Mutations at the interface of a three-helix minibinder

The target is a carboxypeptidase regulatory-like domain-containing protein from a Flavobacteriales bacterium.

Target sequence: MRLVNIACLFLPYLAAAQTAEQVQLHGTVTDARSGKVVHTTVEWRDPAGALMALAPVNTDGRYALFVPADARGTLCVLAENGYADLHVPLPDLRLDARTFGIDLVLQPR

Starting binder: SVAQIIRLYQQIQFMKDNLKDLKDSDEDRIDNAESAIKRLKKLVEDQAKDSDDKDLREKAERELKRLEKRLKKLKKKHDEQ

This is the structural model for those sequences.
Amino acid sequence: MRLVNIACLFLPYLAAAQTAEQVQLHGTVTDARSGKVVHTTVEWRDPAGALMALAPVNTDGRYALFVPADARGTLCVLAENGYADLHVPLPDLRLDARTFGIDLVLQPR
Amino acid sequence: SVAQIIRLYQQIQFMKDNLKDLKDSDEDRIDNAESAIKRLKKLVEDQAKDSDDKDLREKAERELKRLEKRLKKLKKKHDEQ
């Protein structure tokens, strides 16, 4: 019965999310000079700069970040690890499928 | 909102899976993951003040606590090398 209860918990949430659909943002994070993976954290910040969500980059150099389809703001990498900060405006996600790819390339300082 | 805490819980589950192969030799990833977990704990706490779903919030907090403990063990092993 717990598995059924877990499924029921997700079903109402999915129905609510259909009115403001959820999108999985995904991609790689790499060093612009070397092309190598950078193990940092990707953030979603709203237009006021408030942190809304974040995802660390995995071993394979990929991130996945779940945002609402009507999300506003930027994807950010605010690294103190020898790279310039990166801010990428979110595109209009309502025009795409439930996933959207954004590869992030960090500029070494 | 309920949608926000659901997204955070999904994010935590994804992070849990992606950190499963993290090794004690990988100091930068350990440090980055510890920082991310600390910041996720703050986000979950902030979402809970809206009184959305206390059961899901508590599940998220438990998962983050488990991840934090695992990372502390990895950091200790790294520091012993």

Every structure and binding effect described here is a computational prediction, not a measurement.

The first step is R39E, and the variant's predicted interaction keeps about the strength of the starting design, which remains the current lead. The binder's Arg39, on helix 2, forms a salt bridge with target Glu43 but also lies near the like-charged Arg45. Glutamate loses the bridge and still packs against target Leu51 and Leu54. Reversing the charge may exchange one mixture of attraction and repulsion for another.

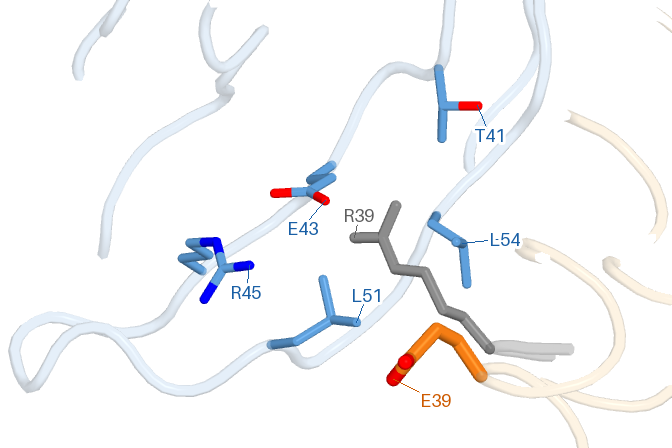
R39E beside target Glu43, Arg45, Leu51 and Leu54, with the old side chain gray, the new one orange and the target's residues blue. Here and below, any dashes link polar atoms that lie close in one sampled model; some don't hold up in repeat predictions, and the text doesn't count them.

With Q10S+N18Y, both on helix 1, the binder is predicted to hold the target far less firmly. Gln10 hydrogen-bonds to target Gln22 and packs against Phe66, whereas serine here finds no steady partner. Tyr18 adds target Pro56 to the existing Asn58 contact, but binder Gln11 loses its bond to the target's Ala64 backbone. Helix 1 may be seated less well, though neither mutation can be singled out.

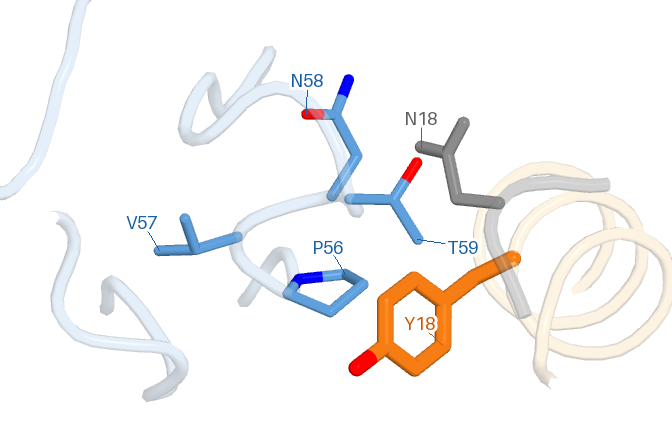
N18Y near target Pro56, Val57, Asn58 and Thr59.

The N32M+R39M form is expected to grip the target less tightly. Asn32, on helix 2, hydrogen-bonds to target Thr41 and the backbone of Thr40, while methionine merely rests against His39 and Thr40. Met39 keeps the target's leucines but gives up the salt bridge. Both positions lose polar interactions, and either could be responsible.

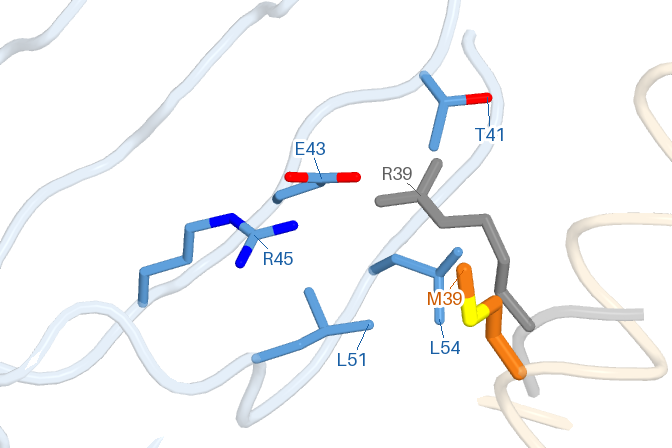
R39M with target Glu43, Arg45, Leu51 and Leu54.

With N18I installed, the design is modelled as a roughly equivalent binder. Isoleucine packs against target Asn58 just as asparagine does, which suggests that this contact does not depend on an amide.

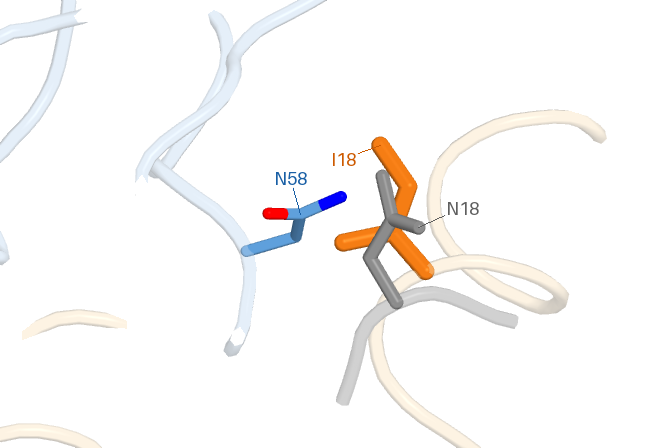
N18I next to target Asn58.

F14I+K59E brings a predicted loss of affinity. Phe14, on helix 1, covers target Ala64 and Phe66, but the smaller isoleucine reaches only Phe66. Position 59, on helix 3, goes from no steady contact to grazing target Phe10. Losing the broad aromatic face is the likelier cause, although it is not tested alone.

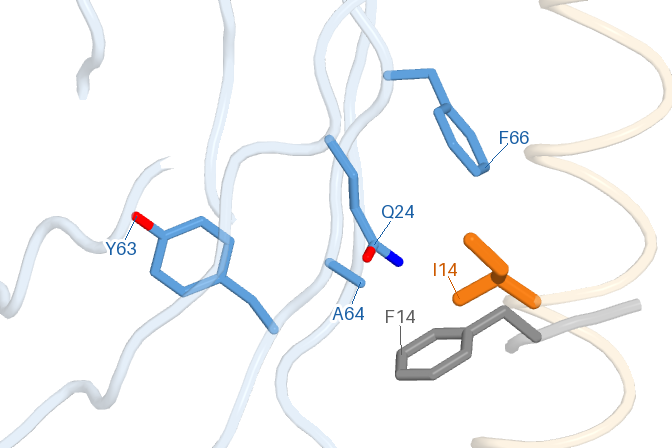
F14I among target Gln24, Tyr63, Ala64 and Phe66.

The computed interaction of the Q10L+A36M variant loses a great deal of strength against the current lead. Leu10 packs against target Tyr13 and Phe66 but cannot hydrogen-bond to Gln22. On helix 2, Met36 extends alanine's contact with target Pro56 to Thr41 and Leu54. The extra packing does not compensate, perhaps because a polar bond is missing or because the long methionine crowds the interface.

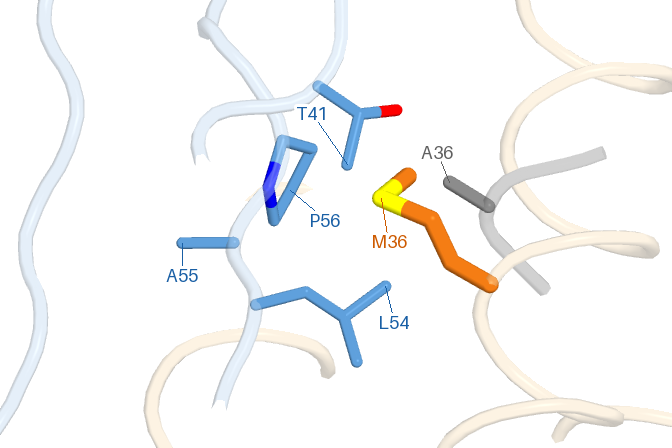
A36M against target Thr41, Leu54, Ala55 and Pro56.

With Q11F, the binder is predicted to hold the target far less firmly, and it can no longer be placed with confidence. Gln11, on helix 1, packs against target Leu65 and Phe66 and hydrogen-bonds to the backbone of Ala64 and Phe66. A phenyl ring cannot make these bonds, so the mutation probably removes an anchor on that strand.

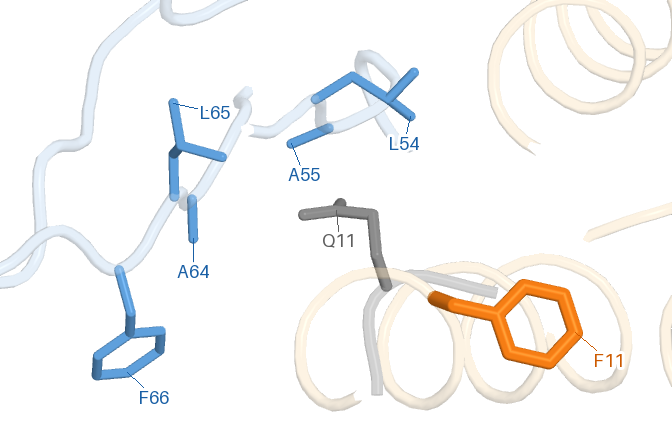
Q11F in the vicinity of target Leu54, Ala64, Leu65 and Phe66.

The L40V+L43F form is expected to grip far less tightly, again without a reliable pose. In the current lead, these helix 2 leucines cover the target's nonpolar stretch, Leu40 meeting Leu54 and Leu43 meeting Leu51, Met52 and Ala53. Shortening one and enlarging the other may spoil the fit.

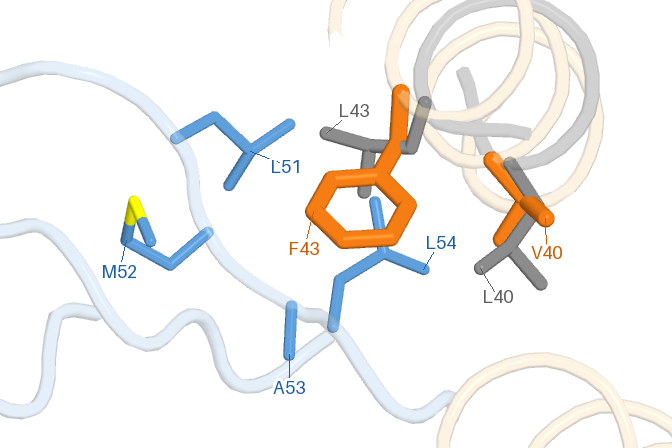
L40V+L43F laid onto the earlier design's pose, with target Leu51, Met52, Ala53 and Leu54.

With F14Y+N32Q installed, the model predicts an essentially equivalent binder. Tyr14 preserves the ring's packing on target Ala64 and Phe66. Gln32 keeps the bond to the target's Thr40 backbone, loses the one to Thr41, and reaches His39 and Pro56. These conservative exchanges appear to balance, and the current lead stands.

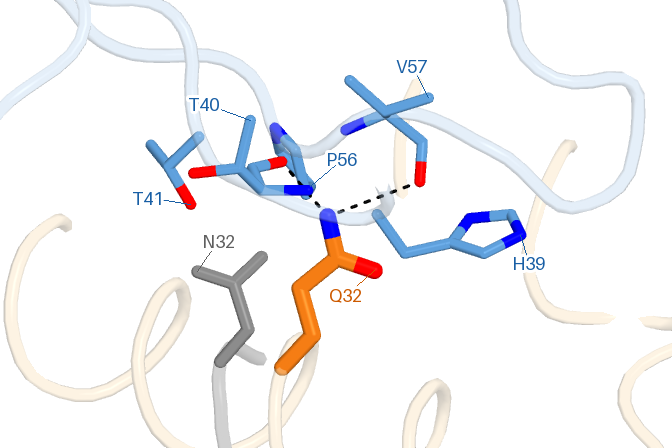
N32Q beside target His39, Thr40, Thr41 and Pro56.

L40Y is computed to lower affinity. Tyrosine touches target Leu54 as leucine does, so its bulk wins no new partner, while binder Gln10 loses its bond to target Gln22. The ring may disturb how the helices settle on the target.

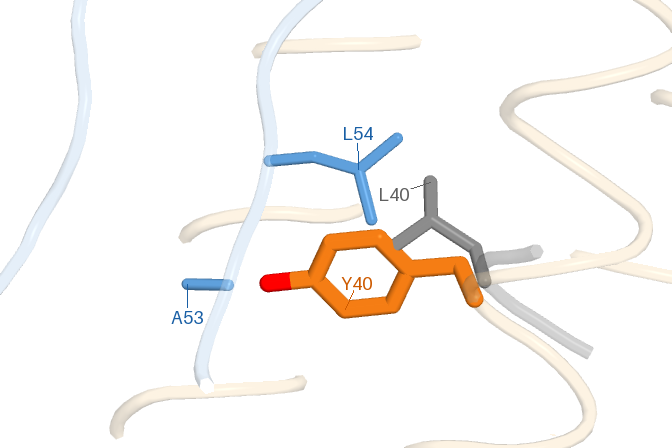
L40Y facing target Ala53 and Leu54.

The interaction made by the L43E variant loses strength in the prediction. Glutamate forms a salt bridge with target Arg45 and keeps Leu51, but leaves Met52 and Ala53. The pose shifts, and the binder's Arg7 trades target Gln22, Val67 and Pro68 for Leu51 and Met52. The new ion pair seems a poor return for the lost nonpolar fit.

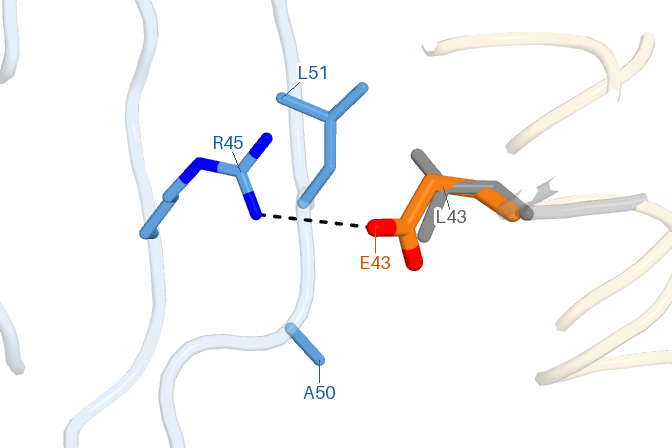
L43E with target Arg45, Ala50 and Leu51, the old binder laid onto the new pose.

With R39M alone, the binder is expected to hold the target less firmly. Methionine retains target Leu51 and Leu54 but cannot pair with Glu43. Glutamate also lacks that bridge and is tolerated, so the bridge cannot be the whole explanation. A charged group of either sign may suit a site bordered by target Glu43 and Arg45.

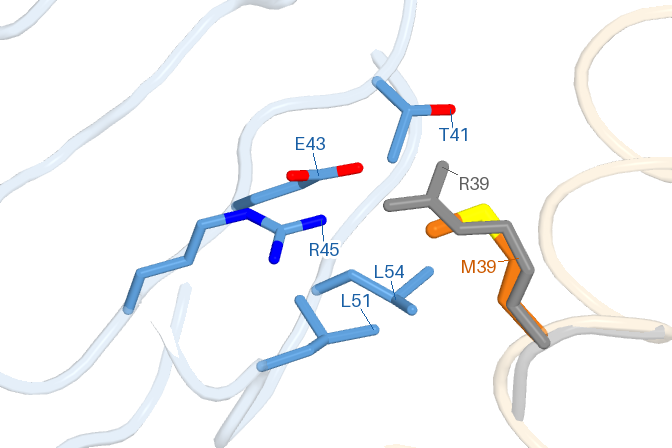
R39M as a single mutation, near target Glu43, Arg45, Leu51 and Leu54.

The N32R+A36V form is predicted to grip the target more tightly, and it becomes the current lead. Arg32 keeps the bond to target Thr41, moves its backbone bond from Thr40 to His39, and reaches Glu80 to form a salt bridge. Val36 adds target Leu54 to the Pro56 contact. A long cationic side chain and a compact hydrophobic one both plausibly help, but their contributions cannot be separated.

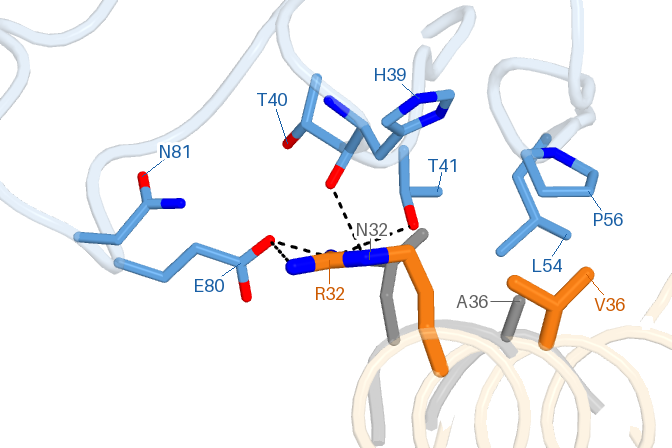
N32R+A36V with target His39, Thr40, Thr41, Leu54, Pro56 and Glu80.

With Q10S+F14Y installed on this new lead, the design is modelled as a superior binder, and both mutations are carried forward. Ser10 now maintains the bond to target Gln22 and the packing on Phe66. Tyr14 keeps the aromatic contacts and adds a hydrogen bond to the target's Ala64 backbone. Each mutation has appeared in another pairing without a gain, so the benefit probably depends on context.

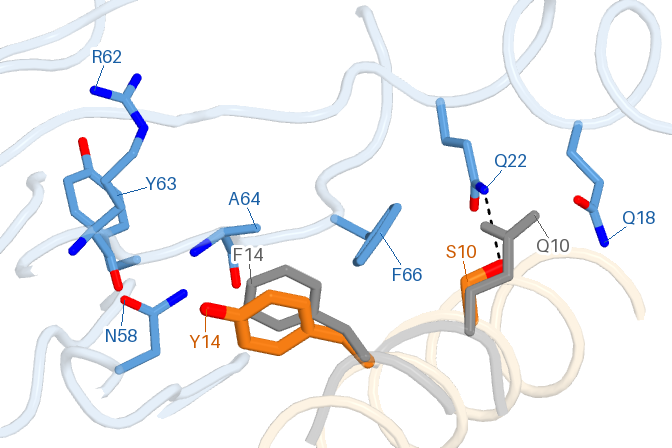
Q10S+F14Y among target Gln22, Arg62, Tyr63, Ala64 and Phe66.

L19V gives a predicted gain in affinity and joins the current lead. Neither leucine nor valine at this helix 1 position contacts the target steadily. Elsewhere, binder Tyr14 leaves target Phe66 and bonds to the Pro56 backbone, and binder Arg29 recovers a bond to target Thr59 lost in the preceding step. No direct contact explains the result, though altered packing within the binder might.

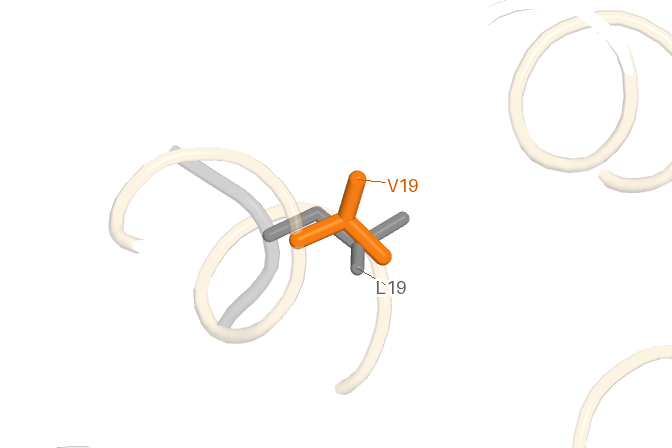
L19V, with no target residue close enough to be drawn.

The computed interaction of the A3L+V36I variant keeps about the strength of the current lead, and the pair is not adopted. On helix 1, Leu3 packs against target Ala20, which alanine only brushes. Ile36 adds target Thr41 to Leu54 and Pro56, while binder Arg7 loses a bond to the target's Phe66 backbone. The gains and losses may cancel.

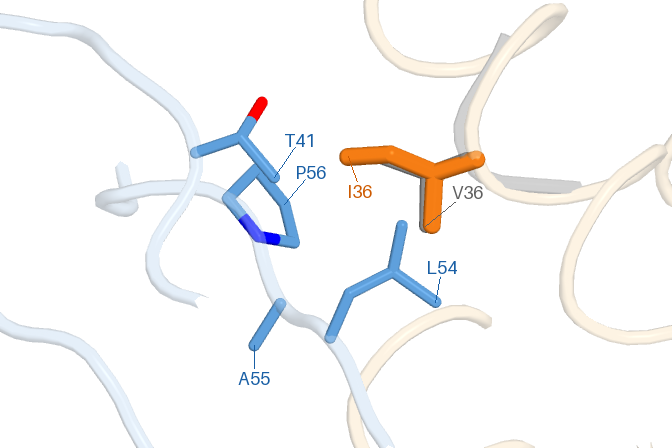
V36I against target Thr41, Leu54, Ala55 and Pro56.

The best design overall therefore carries Q10S+F14Y+L19V+N32R+A36V. It is predicted to bind far more strongly than the starting design, with a confidently modelled interface.

Final binder: SVAQIIRLYSQIQYMKDNVKDLKDSDEDRIDRAESVIKRLKKLVEDQAKDSDDKDLREKAERELKRLEKRLKKLKKKHDEQ

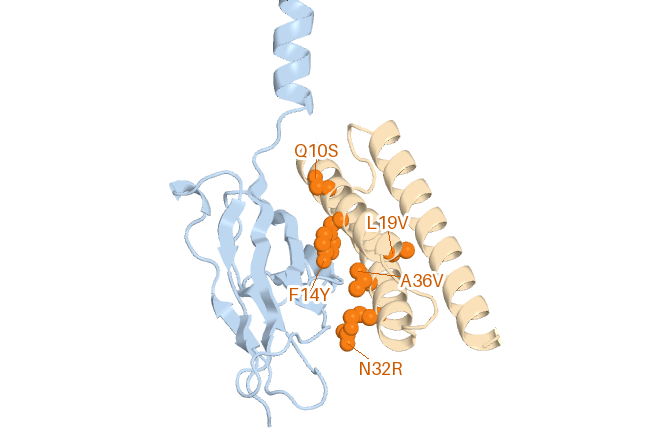
The whole final complex, with the target pale blue, the binder pale orange and the side chains that differ from the start as orange spheres.

On helix 1, the predictions favor side chains that combine packing with hydrogen bonding. Gln11 bonds to the target backbone at Ala64 and Phe66, beside the binder's Arg7, which lies against target Phe66, Val67 and Pro68. Position 10 suits a polar residue that reaches target Gln22. Position 14 suits an aromatic ring, and in the final design tyrosine packs on target Ala55, Tyr63 and Ala64 while bonding to the backbone of Pro56 and Arg62. Behind the interface, valine is preferred to leucine at position 19.

On helix 2, they favor arginine at position 32, within reach of target Thr41 and Glu80, together with valine or a similar branched residue at 36, over target Leu54 and Pro56. Position 39 appears to need a charge, and leucines at 40 and 43 fit the target's stretch from Leu51 to Leu54. The changes to avoid are phenylalanine at 11, methionine at 39, tyrosine at 40 and glutamate at 43, along with the combinations Q10S+N18Y, Q10L+A36M and L40V+L43F. Added bulk and new contacts do not in themselves raise predicted affinity, especially when they displace the hydrogen bonds and close packing already present.